# Mutating a nanobody against a DUF3830 family protein

The starting design is a nanobody that meets its target, a DUF3830 family protein, mainly through its CDR3 loop, with support from CDR2. All structures and binding effects described here come from computation, and none is a measurement.

Target sequence: MKYIVLKAREIGELKARLLTDKAPETCAKFWEALPLQVSLSTWGDELYGTIPVDIGAENPREEFEIGDIAYWLQGSGFCILYGRTPASTSDKPRLISPGNPLAKIEGDVSVFKGLRGLKLTVEREEE

Starting nanobody: QVQLQESGGGLVAAGGSLRLSCAASGNTFSRLSLGWYRQAPGKERELVASITRRDITYYADSVKGRFTISRDNAKNTVYLAMASLKPEDTAVYYCAARRSRDEFGFLYLPEDADYWGQGTQVTVSS

Structure prediction before any mutation:
Amino acid sequence: MKYIVLKAREIGELKARLLTDKAPETCAKFWEALPLQVSLSTWGDELYGTIPVDIGAENPREEFEIGDIAYWLQGSGFCILYGRTPASTSDKPRLISPGNPLAKIEGDVSVFKGLRGLKLTVEREEE
Amino acid sequence: QVQLQESGGGLVAAGGSLRLSCAASGNTFSRLSLGWYRQAPGKERELVASITRRDITYYADSVKGRFTISRDNAKNTVYLAMASLKPEDTAVYYCAARRSRDEFGFLYLPEDADYWGQGTQVTVSS
């Protein structure tokens, strides 16, 4: 089990489990790029930002579950999904175009609600 | 530095159409995400439509299916085609731009915008 830690003043620290069973190549490429500092913009109940990791399609979908982190293919994006986006057709998060599964946050994602952007550090969990 | 100038606003009957234009100065237009916001009296400025450098678009729910955003990089111009206009579409419409390091930064929150136009009034009579 590989875990990442999301760190920012606004949220403290949250752990997320890499979804290696759903997207092994995506997770491996992302892991090798860590640590990262990512500037995220708000888009409904999504925070997204481009990362310097080029990953091809792997088990892509547009609709995700609350607490998912996705790699957005068209934008090379790191996307934290915590509710409805402007693309949603239900209460579930939806990307504007397909993304790969990347991670699942363990913890309370309501800390992201109402944020107007976020500067985030993403690190490998040490143990 | 980018300067934005809207045109094409005016008075129109309900059910009618208008096309707004926004001309941008400078040589960086193709590197911008563009959008239209509107502000009705007594209300907060809200996003209407957004278009990225690669022509990815999205719309506020209230205008989906009636409004179309487009851009012409050769003319440094972004457009908002408005159809099936309703009295609740009455507002000052603002062109906005975001300088983006990536190709896909959306305009969503007003603070996403780096540049604003002066606005153009659209009034829809019943």

Residues are numbered sequentially along each chain, without an antibody numbering scheme.

The nanobody's Phe106 lies against target Trp43, Tyr48, Trp72 and Ile96, and its backbone hydrogen-bonds to Tyr48. Elsewhere in CDR3, Phe104 covers target Trp72, Gln74 and Gly75, while Tyr108 and Leu109 lie near target Thr42. Nanobody Arg98 and Asp102 hydrogen-bond to target Ser41 and Thr50, respectively, and Glu111 pairs with target Arg116. From CDR2, Ile56 reaches target Gln74 and Ile96, and Tyr58 reaches Trp43 and Pro86. Framework Lys64 hydrogen-bonds to the backbone of that proline.

Each candidate is made from and compared with the parent, meaning the best design so far. Mutations are always in the nanobody.

## Glu111Tyr

What happens when tyrosine replaces this CDR3 glutamate?

The candidate is predicted to bind far more weakly, and the starting design remains the parent. Glu111 forms a salt bridge with target Arg116, which uncharged tyrosine cannot reproduce. Losing it is a plausible cause, but the candidate has no reliable pose to inspect.

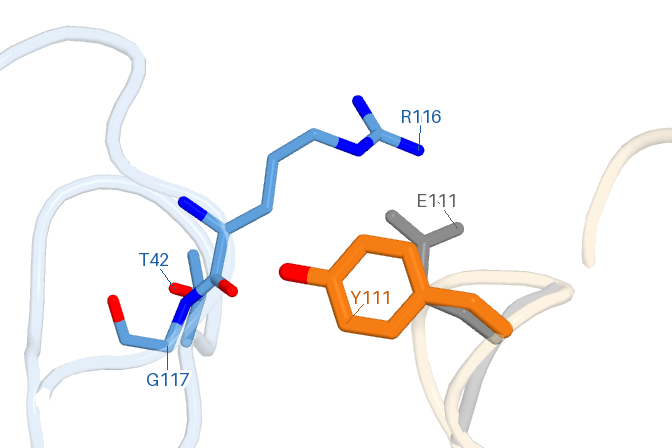
Glu111Tyr overlaid on the parent's pose near Thr42, Arg116 and Gly117, with the old side chain gray, the new one orange and target residues blue. The close-ups each come from a single predicted structure, whose polar contacts are dashed; only those that persist from model to model count as bonds in the text.

## Tyr108Trp

How does a larger aromatic residue fare at CDR3 position 108?

Predicted binding is much weaker, so Tyr108 stays. The tyrosine rests against target Thr42, Trp43, Gly44 and Pro86, whereas the tryptophan candidate cannot be placed with confidence. The broader indole ring may fit this surface poorly.

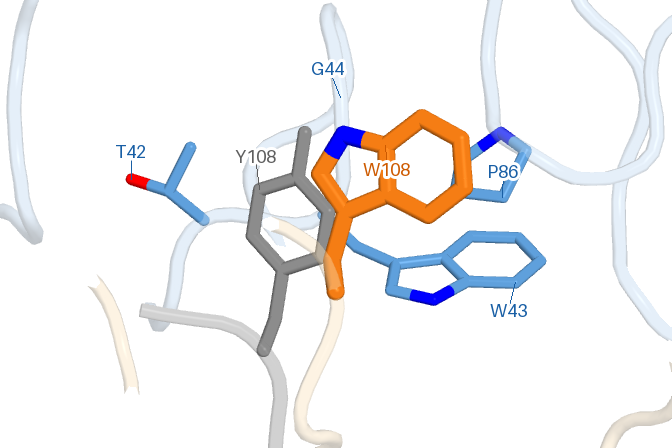
Tyr108Trp beside target Thr42, Trp43, Gly44 and Pro86.

## Phe106Arg

What does exchanging a ring for a positive charge do in CDR3?

The mutation is predicted to strengthen binding, and this candidate becomes the parent. Arg106 keeps phenylalanine's packing against target Trp43, Tyr48, Trp72 and Ile96, along with the backbone hydrogen bond, and adds a salt bridge to target Glu46. Arginine probably suits the site because its long chain and flat, charged tip can lie against aromatic rings while reaching an acid.

Other contacts adjust. Nanobody Ile56 trades target Ile96 for Trp72, Tyr58 moves its hydrogen bond from target Trp43 to the Pro86 backbone, and Lys64 loses its bond to that backbone.

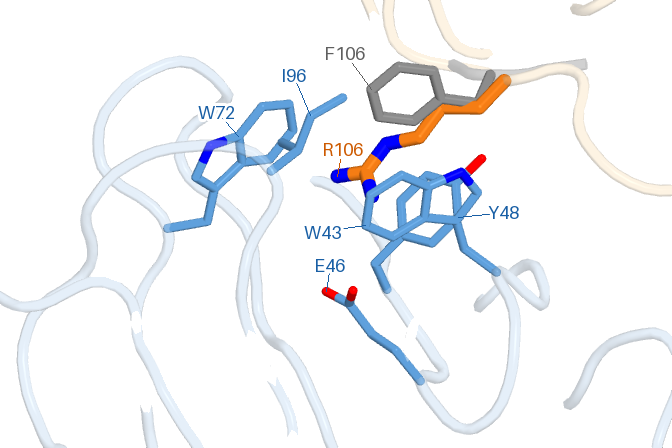
Phe106Arg among target Trp43, Glu46, Tyr48, Trp72 and Ile96.

## Leu109Asp

What follows when this CDR3 leucine becomes an acid?

The modelled interaction gets far weaker, and the parent is kept. Leu109 has no consistent target contact in this parent, and the aspartate candidate finds no dependable pose. The contacts leave the loss unexplained.

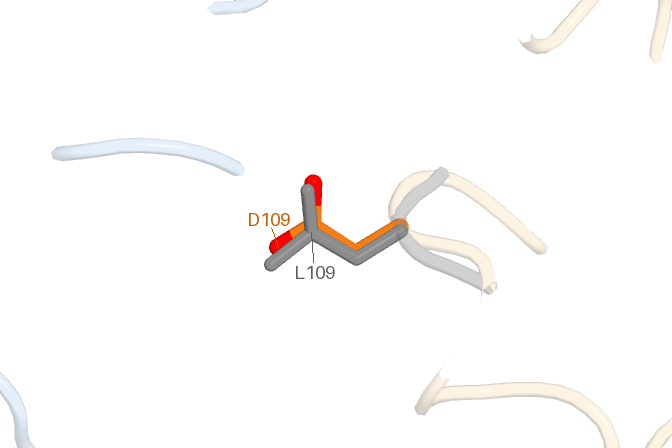
Leu109Asp overlaid on the parent's pose, with no target residue close enough to draw.

## Gly105Ala

Does adding a methyl group at CDR3 position 105 matter?

This candidate is predicted to bind more tightly, and Ala105 is carried forward. Glycine and alanine both only graze target Tyr48, so contacts do not account for the gain. Alanine allows fewer backbone conformations and may steady the loop between Phe104 and Arg106.

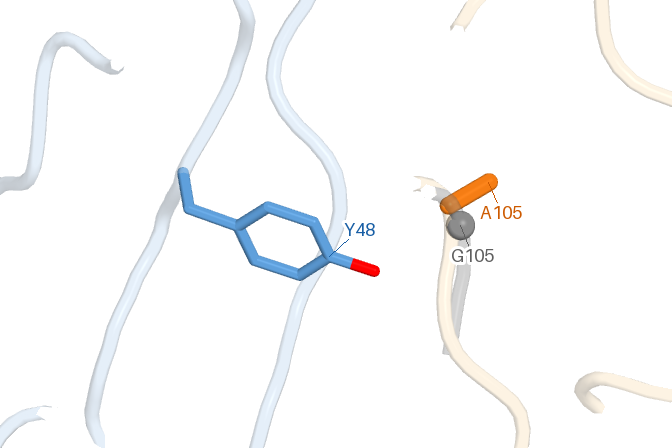
Gly105Ala next to target Tyr48.

## Ile56Val/Tyr58Ile/Arg106Trp

How do smaller CDR2 residues combine with a tryptophan in CDR3?

Together they are predicted to be strongly deleterious, and none is kept. The pose shifts. Val56 retains target Gln74 but loses Trp72. Ile58 only brushes target Trp43 and Ile96, giving up tyrosine's packing and its hydrogen bond to the Pro86 backbone. Trp106 preserves arginine's packing and backbone bond but cannot form the salt bridge to target Glu46. Any of these losses could contribute.

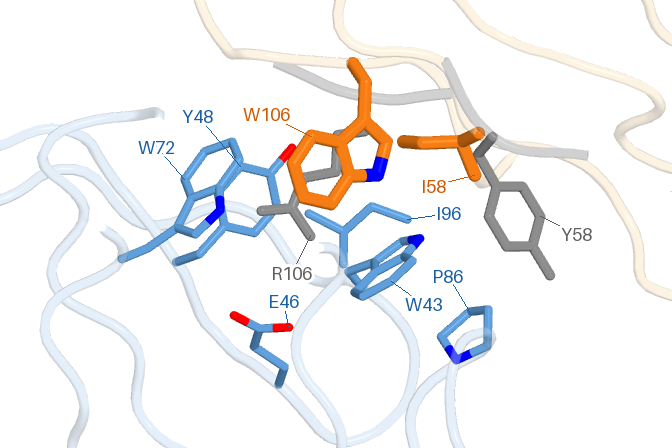
Arg106Trp and Tyr58Ile with target Trp43, Glu46, Tyr48, Trp72, Pro86 and Ile96.

## Asp112Leu

What is the effect of a hydrophobic residue at CDR3 position 112?

Predicted binding becomes much weaker, so the parent stands. In this parent, Asp112 forms a salt bridge with target Arg116; with leucine, no convincing pose emerges. As at position 111, the result suggests that negative charge near this target arginine is useful.

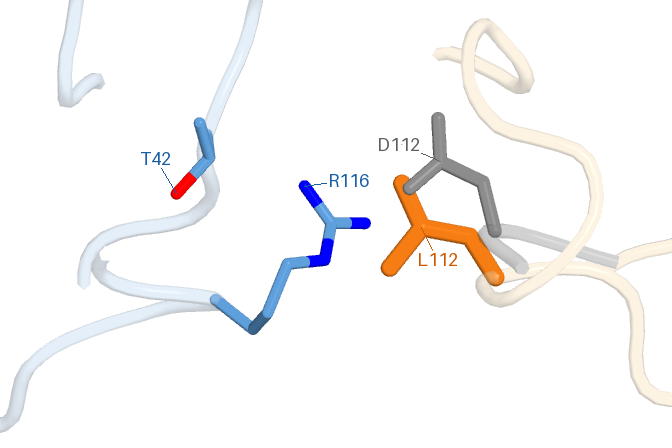
Asp112Leu overlaid on the parent's pose near target Thr42 and Arg116.

## Arg106Ile

How does a branched aliphatic side chain do at position 106?

It is predicted to weaken binding greatly, and Arg106 stays. The candidate's placement is uncertain. Isoleucine is shorter than arginine and uncharged, so it cannot pair with target Glu46 and may cover the surrounding aromatic rings less well.

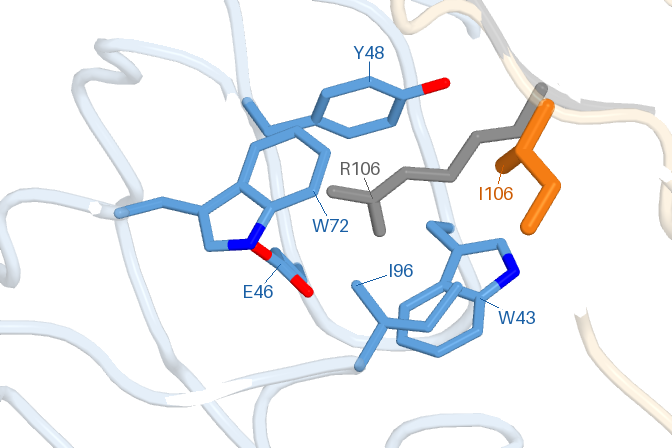
Arg106Ile among target Trp43, Glu46, Tyr48, Trp72 and Ile96.

## Arg106Phe

What happens if the original phenylalanine returns, now beside Ala105?

The candidate is predicted to bind far more weakly and is set aside. Phenylalanine cannot keep the salt bridge to target Glu46, which fits the direction of the change. That does not fully explain why this candidate lacks a reliable pose when the starting design has one with Phe106. The neighboring alanine may alter what the loop tolerates.

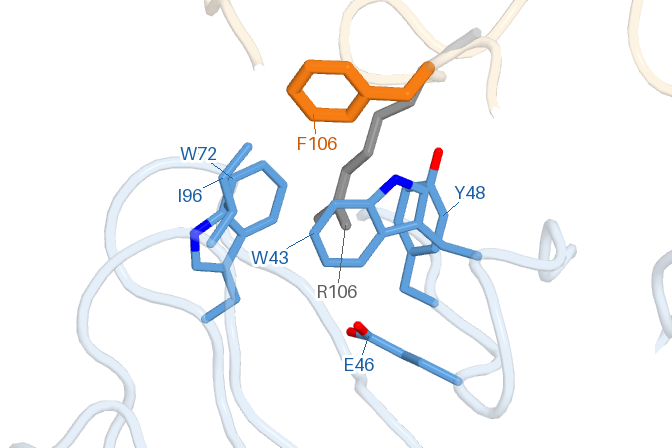
Arg106Phe among target Trp43, Glu46, Tyr48, Trp72 and Ile96.

## Leu109Asp

What does aspartate at position 109 do in the parent carrying Ala105?

Here it is predicted to be beneficial, and the candidate becomes the parent. Leu109 makes only glancing contact with target Arg116, whereas Asp109 forms a salt bridge with it. The earlier Leu109Asp candidate differs only in having Gly105, so the predicted effect depends on the rest of the loop. Alanine may help position the acid.

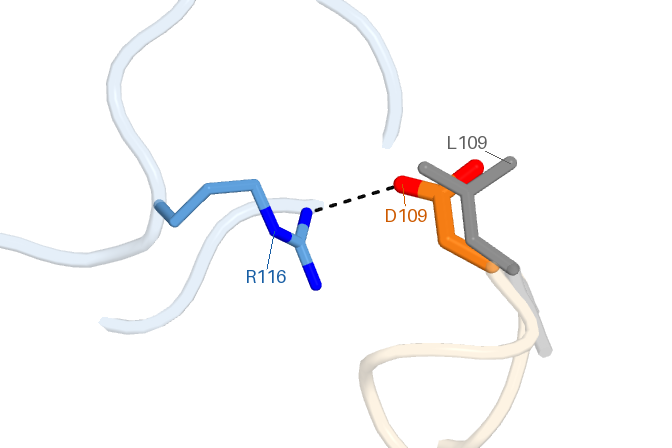
Leu109Asp beside target Arg116.

## Phe104Trp

What comes of enlarging the ring at CDR3 position 104?

The modelled interaction gets weaker, and Phe104 is retained. In the parent it lies against target Trp72 and Gly75. Tryptophan keeps both and adds Gln74, but nanobody Arg106 loses its packing against target Trp72. The larger ring may gain its extra contact at this neighbor's expense.

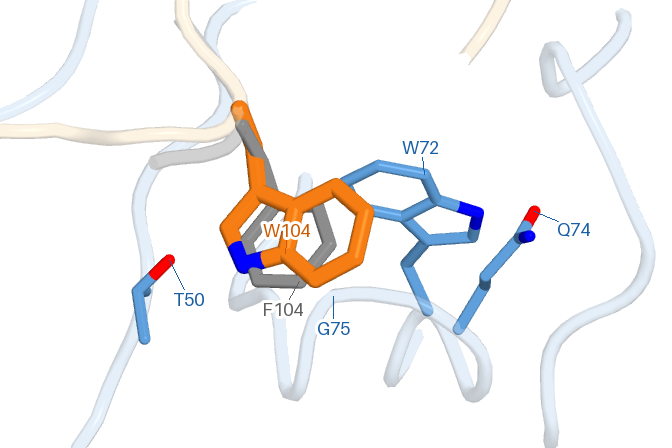
Phe104Trp with target Thr50, Trp72, Gln74 and Gly75.

## Arg101Gly

What does removing this CDR3 side chain do?

The mutation is predicted to be about neutral, and the parent is unchanged. Neither arginine nor glycine contacts the target consistently here. Nanobody Asp102 gains a hydrogen bond to the backbone of target Thr50, with no clear predicted benefit.

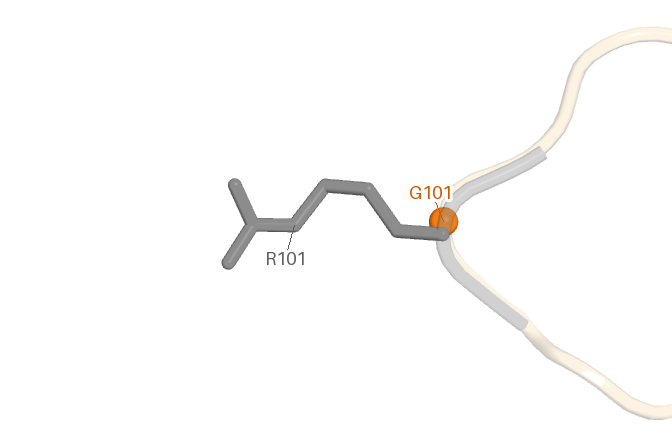
Arg101Gly, with no target residue near enough to be shown.

## Thr28Ser/Thr52Ile/Glu103Pro

How does a candidate with a mutation in each CDR compare?

Its predicted binding is stronger, and all three mutations pass into the new parent. None of the old residues makes lasting target contact, nor does Ser28 in CDR1. Ile52 in CDR2 now lightly touches target Trp72, and Pro103 in CDR3 grazes target Thr50.

Isoleucine may extend the nonpolar surface and proline may stiffen the loop, but their effects cannot be separated. Nanobody Asp102 also gains a bond to the target Thr50 backbone, though that bond brings no clear advantage in the Arg101Gly candidate.

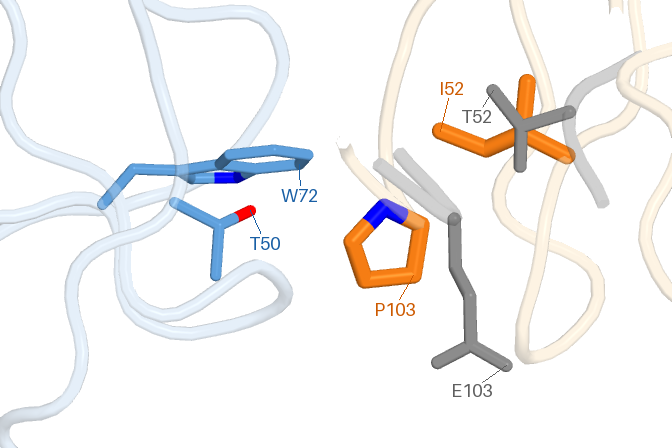
Thr52Ile and Glu103Pro near target Thr50 and Trp72.

## Phe104Gly

What is the result of glycine at position 104?

Binding is predicted to be far weaker, so Phe104 stays. No trustworthy pose is found. Glycine removes the ring that covers target Trp72 and Gly75 and makes the backbone more flexible, and either change could be costly.

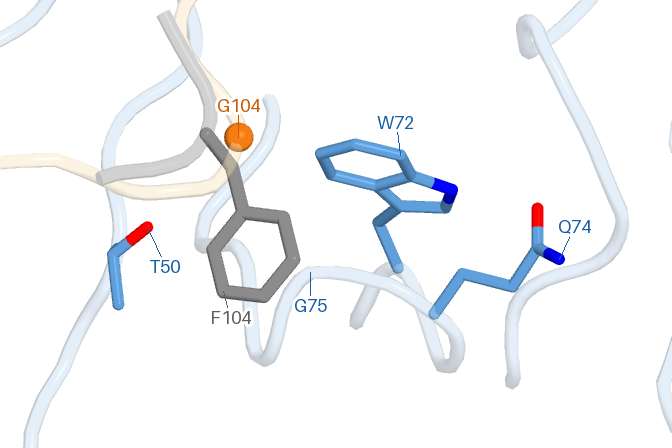
Phe104Gly overlaid on the parent's pose near target Thr50, Trp72, Gln74 and Gly75.

## Arg101Gly/Ala105Val/Arg106Leu

How do these CDR3 mutations act together?

The combination is predicted to weaken binding sharply and is not adopted. Gly101 still has no steady contact, and Val105 presses against target Ser41, whereas alanine only skims Tyr48. Leu106 keeps target Trp43, Tyr48, Ile96 and the backbone bond, but loses Trp72 and the Glu46 salt bridge. Hydrogen bonds from nanobody Tyr58 to target Pro86 and from Arg98 to target Ser41 also disappear.

Arg101Gly alone is roughly neutral in an earlier parent, so the other two mutations are likelier causes, although neither is isolated.

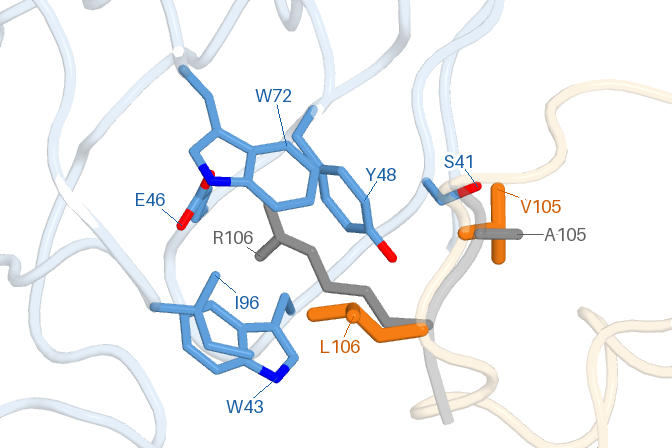
Arg106Leu and Ala105Val with target Ser41, Trp43, Glu46, Tyr48, Trp72 and Ile96.

## Phe104Tyr

What difference does a hydroxyl on the ring at position 104 make?

The candidate is predicted to bind much more weakly, leaving the parent in place. Phenylalanine's seat against target Trp72 and Gly75 gives way to an uncertain pose. Size alone is an unlikely reason, since the bulkier tryptophan does dock in an earlier parent. The hydroxyl may lack room or a hydrogen-bond partner.

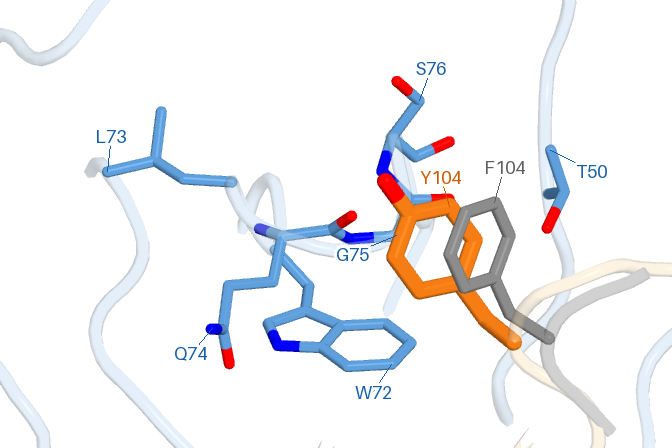
Phe104Tyr overlaid on the parent's pose near target Thr50, Trp72, Leu73, Gln74, Gly75 and Ser76.

## Phe104Pro/Arg106Pro/Tyr108Gly

What happens with two prolines and a glycine in this stretch of CDR3?

The modelled interaction gets far weaker, and the mutations are discarded. They remove the side chains that cover target Trp72, Gly75, Trp43 and Pro86 and pair with Glu46, and no credible pose remains. Proline also restricts the backbone and lacks an amide hydrogen. The separate contributions are unknown.

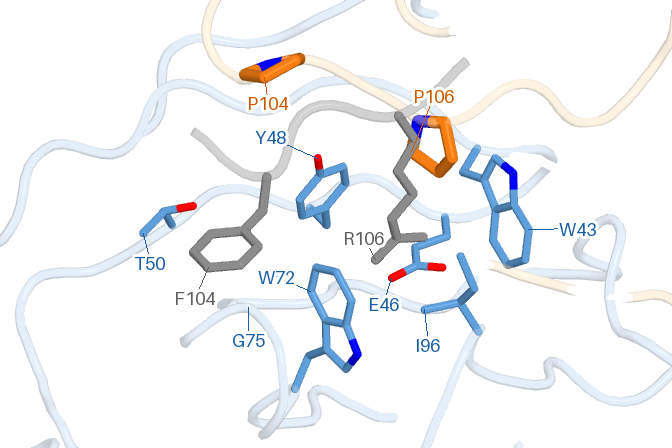
Arg106Pro and Phe104Pro with target Trp43, Glu46, Tyr48, Thr50, Trp72, Gly75 and Ile96.

## Ile56Val

What does shortening this CDR2 residue do on its own?

Predicted binding is weaker, so Ile56 is kept. Both residues rest against target Trp72 and Gln74, leaving no lost partner to explain the result. Valine, one carbon smaller, may fill the space less completely.

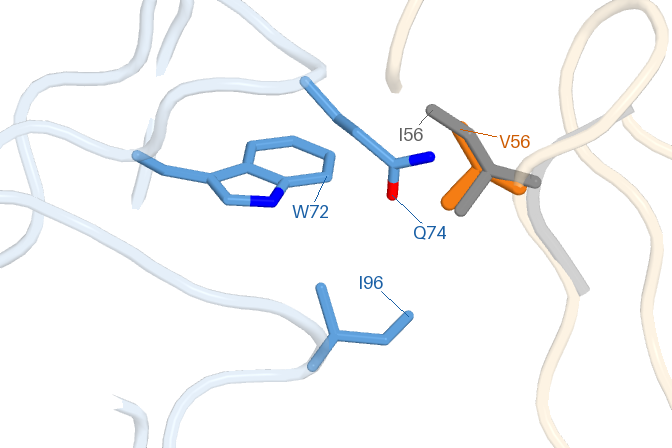
Ile56Val near target Trp72, Gln74 and Ile96.

## The resulting design

The best design overall carries Thr28Ser/Thr52Ile/Glu103Pro/Gly105Ala/Phe106Arg/Leu109Asp. It is predicted to bind far more tightly than the starting nanobody, and its interface is modelled with confidence.

Final nanobody: QVQLQESGGGLVAAGGSLRLSCAASGNSFSRLSLGWYRQAPGKERELVASIIRRDITYYADSVKGRFTISRDNAKNTVYLAMASLKPEDTAVYYCAARRSRDPFARLYDPEDADYWGQGTQVTVSS

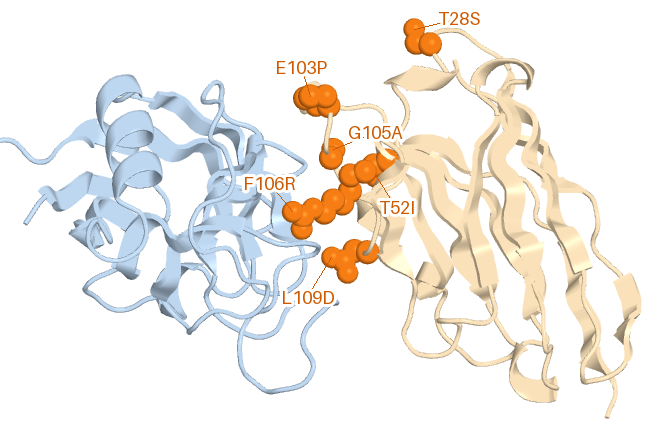
The whole final complex, with the target pale blue, the nanobody pale orange and side chains that differ from the start as orange spheres.

## What this target wants from a binder

The predictions favor arginine at nanobody position 106, where it packs among target Trp43, Tyr48, Trp72 and Ile96 and pairs with Glu46. Every candidate with an uncharged residue there in place of arginine has weaker predicted binding. Position 104 favors phenylalanine over glycine, tyrosine or tryptophan for covering target Trp72 and Gly75, and position 108 favors tyrosine over tryptophan beside target Trp43 and Pro86.

Around this core, the models prefer isoleucine to valine at 56 and alanine to glycine at 105. They retain hydrogen bonds from nanobody Tyr58, Arg98 and Asp102 to target Pro86, Ser41 and Thr50, respectively, though none of these residues is tested alone. They also favor acids at 111 and 112, and at 109 once Ala105 is present, although salt bridges to target Arg116 are not among the final model's steady contacts.

The changes to avoid, according to these predictions, are removing those charges, enlarging the rings at 104 or 108, and stripping side chains from the CDR3 core.